Engineer: Which surface of the target does the binder cover? The target is a LexA DNA binding domain-containing protein from Paenibacillus, possibly just one domain of it, and the binder is a 79-residue minibinder.

Target sequence: MTDKNLTPKQARTLEVIQSFIAKNGYSPTVREVANLLNLYSSSTAFRHIDLLCQKGYISKSSDGPRTIRILRGSDNQEIIVEGMKEVLQFYADRLNWEFITDKSAPVLADGGERARAVLKRVYGGSS

Starting binder: GEEEEEEEEEEKEEEKEEKIKFVLKFLEGLIKKLEMLAKLAARFYKEGILSPSKLKKFKKSIFKYIDEVLDVLDYLENN

Modelled complex:
Amino acid sequence: MTDKNLTPKQARTLEVIQSFIAKNGYSPTVREVANLLNLYSSSTAFRHIDLLCQKGYISKSSDGPRTIRILRGSDNQEIIVEGMKEVLQFYADRLNWEFITDKSAPVLADGGERARAVLKRVYGGSS
Amino acid sequence: GEEEEEEEEEEKEEEKEEKIKFVLKFLEGLIKKLEMLAKLAARFYKEGILSPSKLKKFKKSIFKYIDEVLDVLDYLENN
Repeated sequence: MTDKNLTPKQARTLEVIQSFIAKNGYSPTVREVANLLNLYSSSTAFRHIDLLCQKGYISKSSDGPRTIRILRGSDNQEIIVEGMKEVLQFYADRLNWEFITDKSAPVLADGGERARAVLKRVYGGSS
Repeated sequence: GEEEEEEEEEEKEEEKEEKIKFVLKFLEGLIKKLEMLAKLAARFYKEGILSPSKLKKFKKSIFKYIDEVLDVLDYLENN
């Protein structure tokens, strides 16, 4: 099975799922995927997700929402670049570095984890 | 003809791949640096050793690199 197995819409769907997880730390619902893809219907988003499951890029449980897991990230360099841009946007937000509450700033709580996760996809799990 | 359209489309695809490789390499460098800086900031915060002046300098350096990356990406997306 090759990385060229995804149609553009399927690749985009995988990208929004990956980016959502990178941004939020948890997986999106089907409705959230539909919204990110600017789709009127959740059933269209579900079909894309189902195809990604069939092709082995993700898994999804029927036990409830937020059960999507990435099994094989996209090898498409455009998708990798988009994920990197979202990680950079997190670190570029000055509010994420501020110590304005009784909790640590988002960047300090993160400690570089978002960066490590996206780099892991580029290097295939190497350090 | 059809051959000319296929060759032109192939050439555009190669240019796009070269742009993406350049951007990817540039972003990797910045992300590696930001990973290290975020990790250090988290450690120094826990240990309470960052002075206000060093924190300001630290953030300025980070934002300079981020601004440069965003400028390049904006340029590439508009050309």

Analyst: Two binder helices lie across a largely helical surface in the target's C-terminal part, from Q77 to Y123. It offers aliphatic and aromatic side chains, with charged residues among them. Every structure and outcome here is computed, and nothing is measured. Each step is compared with the template, meaning the best design so far.

Engineer: The first edit is F58R, in the binder's second helix, where the phenylalanine has no stable contact with the target. What happens?

Analyst: Predicted binding is about the same. The arginine finds no partner either, although binder P52 picks up target F99. The interface seems to depend little on this side chain.

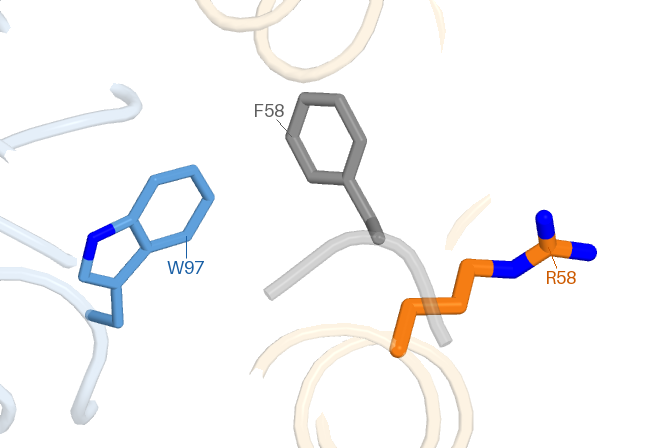
F58R near target W97, with the old side chain gray, the new one orange and target residues blue, as in all the close-ups. Dashes in these pictures mark polar contacts in a single prediction; some don't hold up in repeat predictions, and the text doesn't count them.

Engineer: In the first helix, E35 rests against target G112, A115 and R116 and forms a salt bridge with that arginine. How does E35F fare?

Analyst: It underperforms in silico. The ring meets the same residues, and binder L30 gains target L88, but the salt bridge is gone. Nonpolar contact apparently cannot make up for the charge pair.

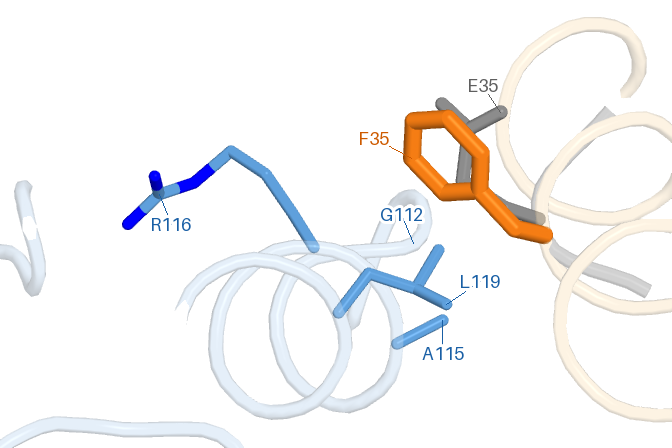
E35F with target G112, A115, R116 and L119.

Engineer: F63, in the second helix, lies against target A92, R94 and W97. What about F63Y?

Analyst: The two are level by the score. Tyrosine keeps R94 and W97, loses A92 and forms a hydrogen bond with target E98. The gain and loss may cancel.

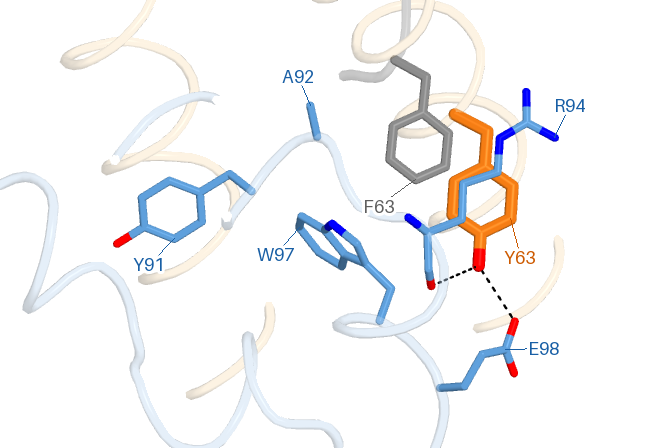
F63Y with target Y91, A92, R94, W97 and E98.

Engineer: The binder's E77, near the end of that helix, makes no lasting contact. And with E77A?

Analyst: It is computed to be neutral. Alanine makes none either, so there is probably little to lose in this template.

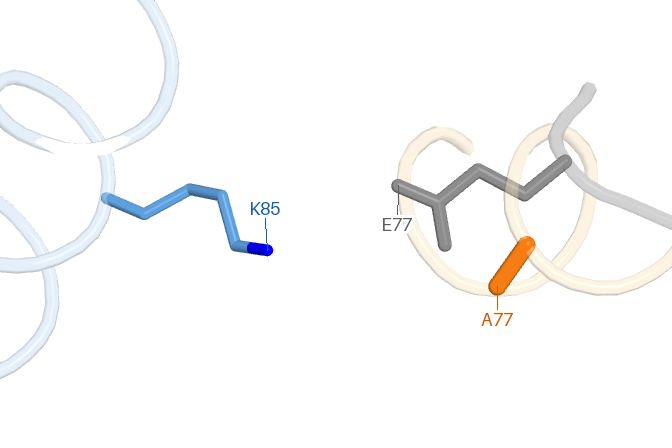
E77A near target K85.

Engineer: L73T changes a second-helix leucine that leans on target K85.

Analyst: The design performs much as before in silico. The shorter, more polar threonine loses K85, while binder L30 reaches target L88. The leucine's contact looks dispensable, or easily offset.

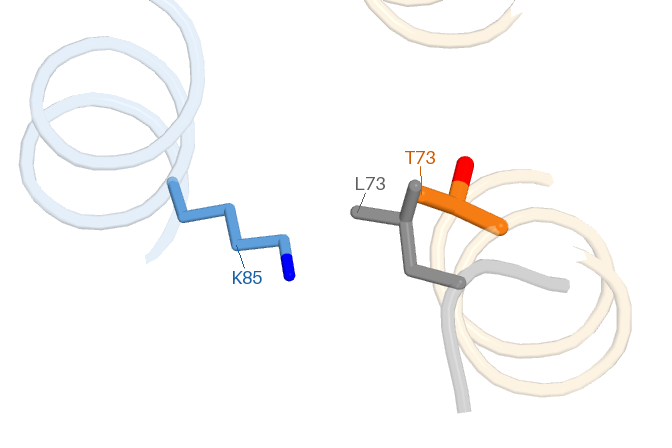
L73T beside target K85.

Engineer: Back in the first helix, L27 sits against target M84. What does L27I do?

Analyst: It leaves predicted binding essentially unchanged. Isoleucine keeps M84 and adds target L88. This nonpolar patch seems to accept either isomer, and the extra contact brings no clear benefit.

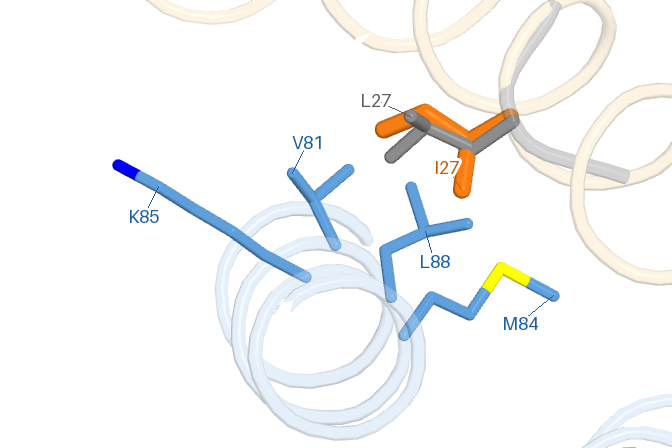
L27I with target V81, M84, K85 and L88.

Engineer: F63V removes the ring that touches target A92, R94 and W97. What is the result?

Analyst: A tie with the template. Valine retains only A92. Elsewhere, binder L30 and L70 gain target L88 and binder L55 gains target L108, while binder L73 loses target K85. Packing may redistribute to compensate. With the tyrosine result, this suggests a tolerant position.

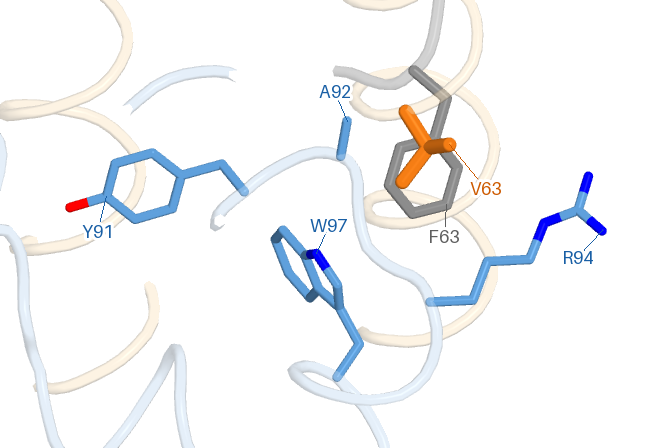
F63V with target Y91, A92, R94 and W97.

Engineer: K39, in the first helix, holds its positive charge close to target R116, which is also positive. How does K39P do?

Analyst: It is predicted to weaken binding severely. No reliable bound arrangement emerges, so there are no new contacts to describe. Proline lacks the backbone hydrogen that a helix needs, and it probably distorts this stretch, outweighing any relief of repulsion.

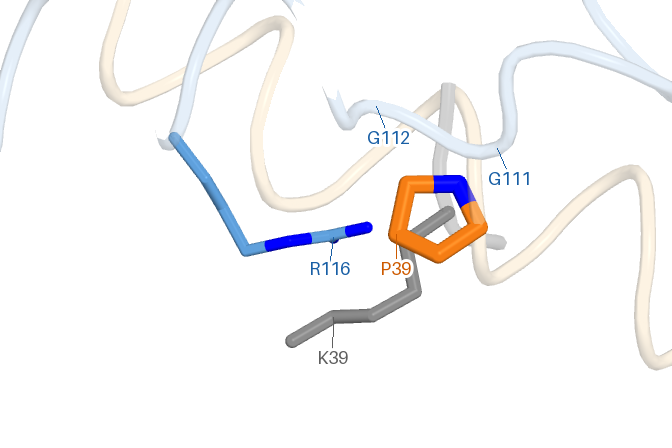
K39P near target G111, G112 and R116.

Engineer: E35V returns to the glutamate that touches target G112 and A115 and pairs with R116.

Analyst: That is far inferior by the score, and the binder's placement becomes uncertain. Valine cannot form the salt bridge. It is also short and a poorer helix former, which may explain why it fares worse than phenylalanine.

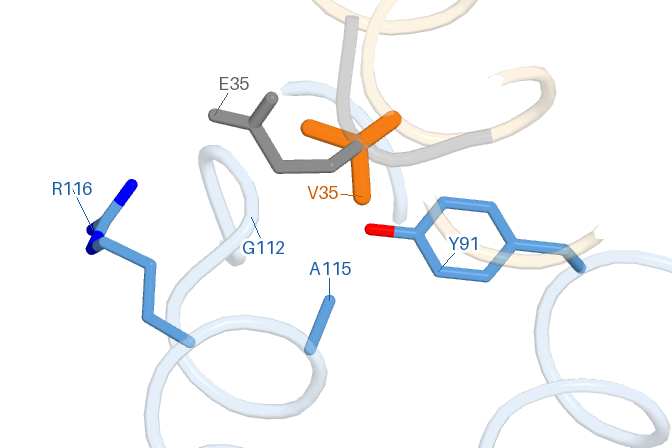
E35V with target Y91, G112, A115 and R116.

Engineer: And E35W, at the same salt-bridging glutamate?

Analyst: It is computed to be unfavorable. Tryptophan covers target G112, A115, R116 and L119 and forms a hydrogen bond to the G112 backbone. Binder K39 also no longer crowds R116. Even so, all three replacements fall behind, and their shared loss of the negative charge is the likeliest cause.

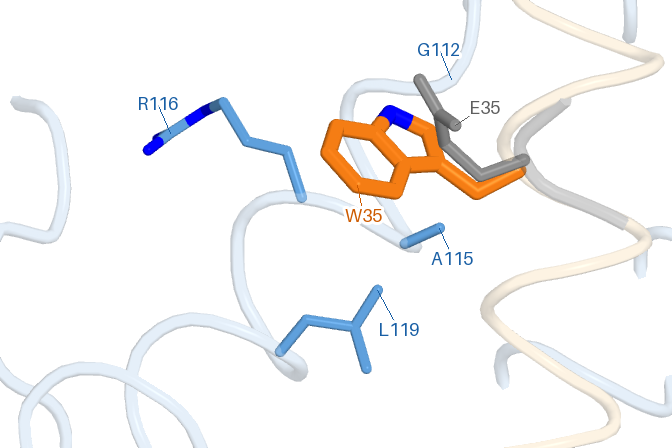
E35W with target G112, A115, R116 and L119.

Engineer: A38, in the first helix, only grazes target Y91, W97, V107, G111 and G112. What comes of A38Q?

Analyst: It underperforms by a wide margin in silico, with no dependable model of the complex. Light contact with so many neighbors suggests a confined space. Glutamine probably does not fit, and would bring a polar group into mostly nonpolar surroundings.

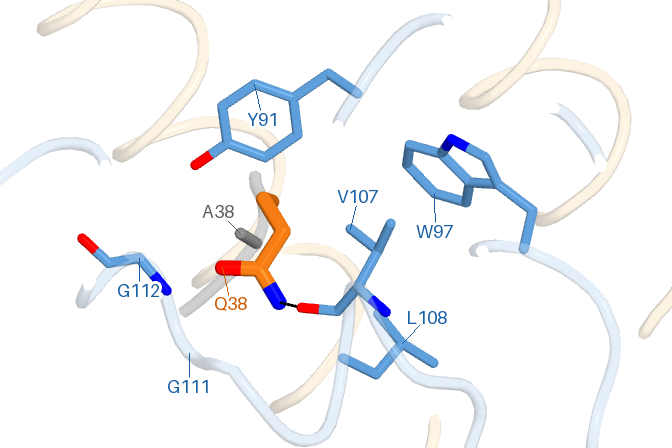
A38Q with target Y91, W97, V107, L108, G111 and G112.

Engineer: One helical turn earlier, L34 rests on target Y91. How about L34I?

Analyst: It is predicted to strengthen binding, and the edit enters the template. Isoleucine still meets Y91. Binder L70 gains target L88, while binder I31 loses target L88 and V118. The different branching may let the helices settle better, but the contacts alone do not explain the gain.

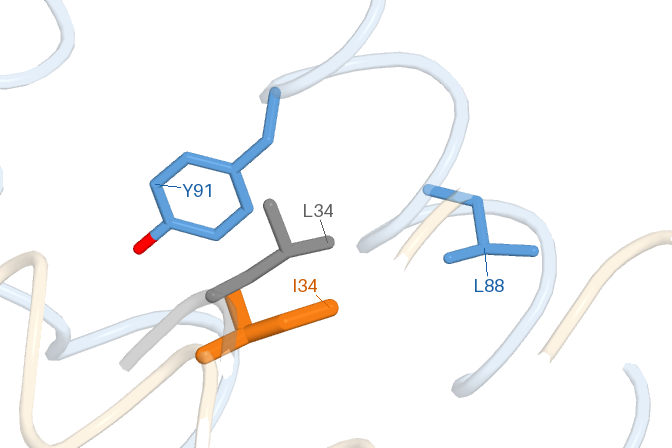
L34I with target L88 and Y91.

Engineer: In this template, first-helix E28 touches target L119 and forms a salt bridge with target R121. What does E28A do?

Analyst: It outperforms the template in silico and is carried forward with L34I. Alanine lies against target V122 and Y123, and binder I62 gains target Y91. A small, helix-favoring side chain may allow a closer approach to this hydrophobic patch. Unlike the salt bridge at binder position 35, this one appears expendable.

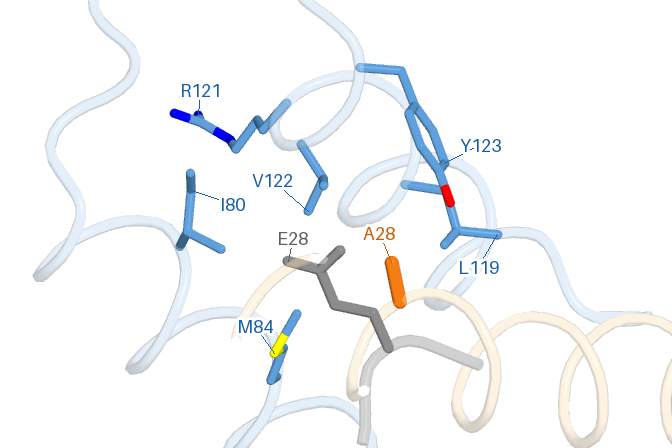
E28A with target I80, M84, L119, R121, V122 and Y123.

Engineer: Next door, binder G29 just brushes target Y123. What about G29P?

Analyst: It is inferior by the score. Proline still only brushes Y123, and binder A28 loses target V122. Binder K16 gains a salt bridge with target E78, and binder I20 and L24 gain target E78 and V81, respectively. Those shifts suggest that proline bends or displaces the helix, at a cost the new contacts do not repay.

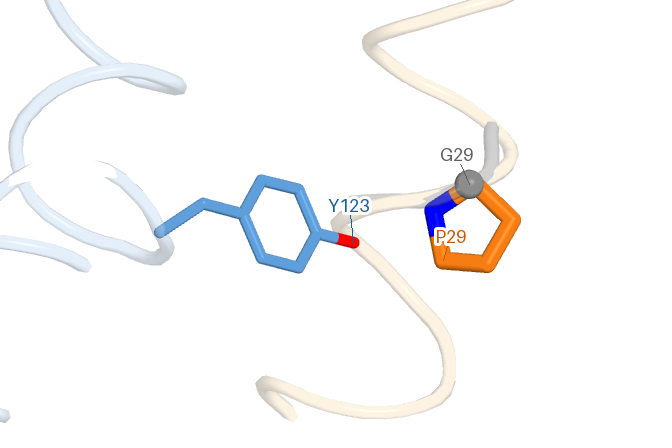
G29P beside target Y123.

Engineer: Earlier in that helix, E17 forms a hydrogen bond with target Q77. Does E17R change things?

Analyst: Predicted binding holds about steady. Arginine lies against Q77, with a hydrogen bond that now involves backbone. Since the glutamine is uncharged, it can plausibly accommodate a neighbor of either charge.

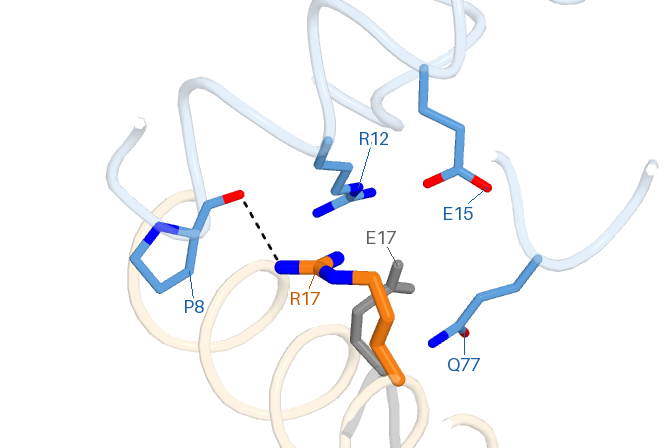
E17R with target P8, R12, E15 and Q77, the old binder superimposed on the new pose.

Engineer: E13Y alters a first-helix glutamate with no consistent target partner.

Analyst: It is neither superior nor inferior by the score. Tyrosine has no consistent partner either, though binder E17 gains a backbone hydrogen bond with target Q77. An aromatic ring presumably adds little without a surface to rest on.

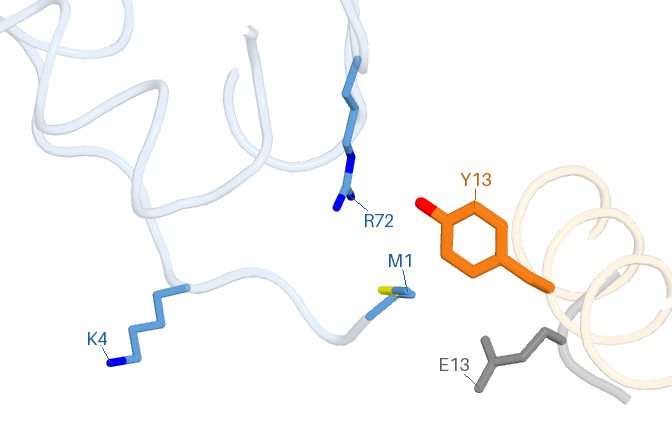
E13Y with target M1, K4 and R72.

Engineer: In the second helix, K59 lies against target W97, near the like charge of target R94. How does K59I fare?

Analyst: It is predicted to weaken binding. Isoleucine keeps W97 and removes the like-charge pairing, but binder L55 loses target F99, and binder I62 and F63 both lose target Y91. The long, flexible lysine may let this helix sit against the aromatic patch in a way the branched isoleucine does not.

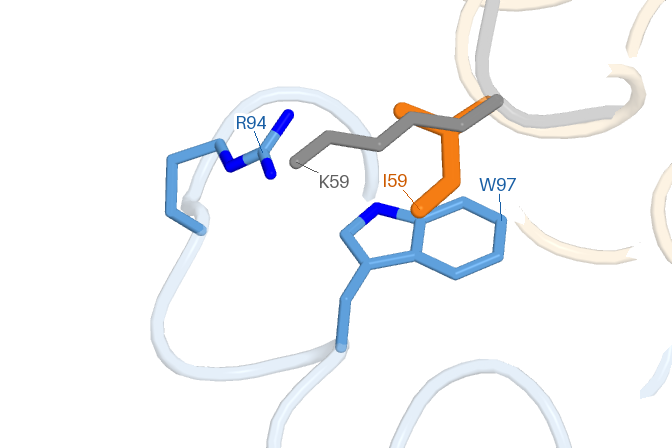
K59I with target R94 and W97, the old binder superimposed on the new pose.

Engineer: E10, early in the first helix, has no persistent target contact. What does E10D give?

Analyst: No appreciable change in silico. Aspartate keeps the charge and likewise stays unpaired, so the shorter side chain probably matters little.

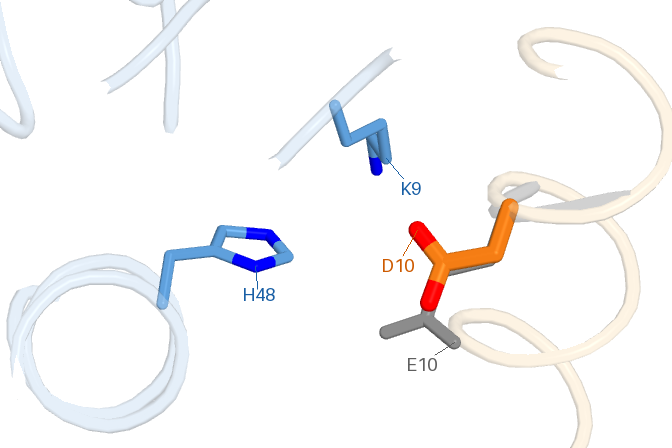
E10D with target K9 and H48, the old binder superimposed on the new pose.

Engineer: Which design comes out on top?

Analyst: The one carrying E28A/L34I. It is far superior to the start by the score, and its interface is predicted with confidence.

Final binder: GEEEEEEEEEEKEEEKEEKIKFVLKFLAGLIKKIEMLAKLAARFYKEGILSPSKLKKFKKSIFKYIDEVLDVLDYLENN

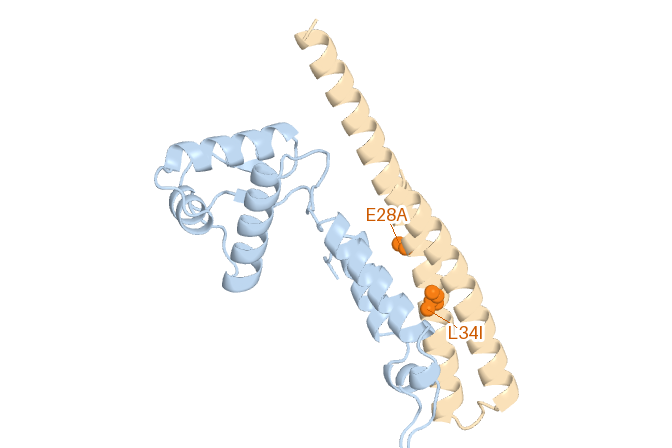
The whole final complex, with the target pale blue, the binder pale orange and the side chains that differ from the start as orange spheres.

Engineer: So what does this target want from a binder?

Analyst: The predictions favor two unbroken helices with a mostly nonpolar face. On the first, they favor alanine at 28 against target V122 and Y123, isoleucine at 34 and a small alanine at 38 against target Y91, and glutamate at 35 paired with target R116. Binder L27 covers target M84, I31 covers target A115 and L119, and A42 and Y45 cover target L108, though of these only position 27 is tested.

On the second helix, binder L55, K59, I62, F63 and I66 spread over target Y91, W97 and F99, while V69 and L70 meet target L88. Lysine is preferred to isoleucine at 59, despite the nearby positive charge. Binder positions 10, 13, 17, 27, 58, 63, 73 and 77 tolerate the replacements tried, although E77 pairs with target K85 in the final model and might matter more there.

The predictions argue against proline within the first helix, a larger polar side chain at 38, and trading the glutamate at 35 for a hydrophobic residue, even one that touches more of the target.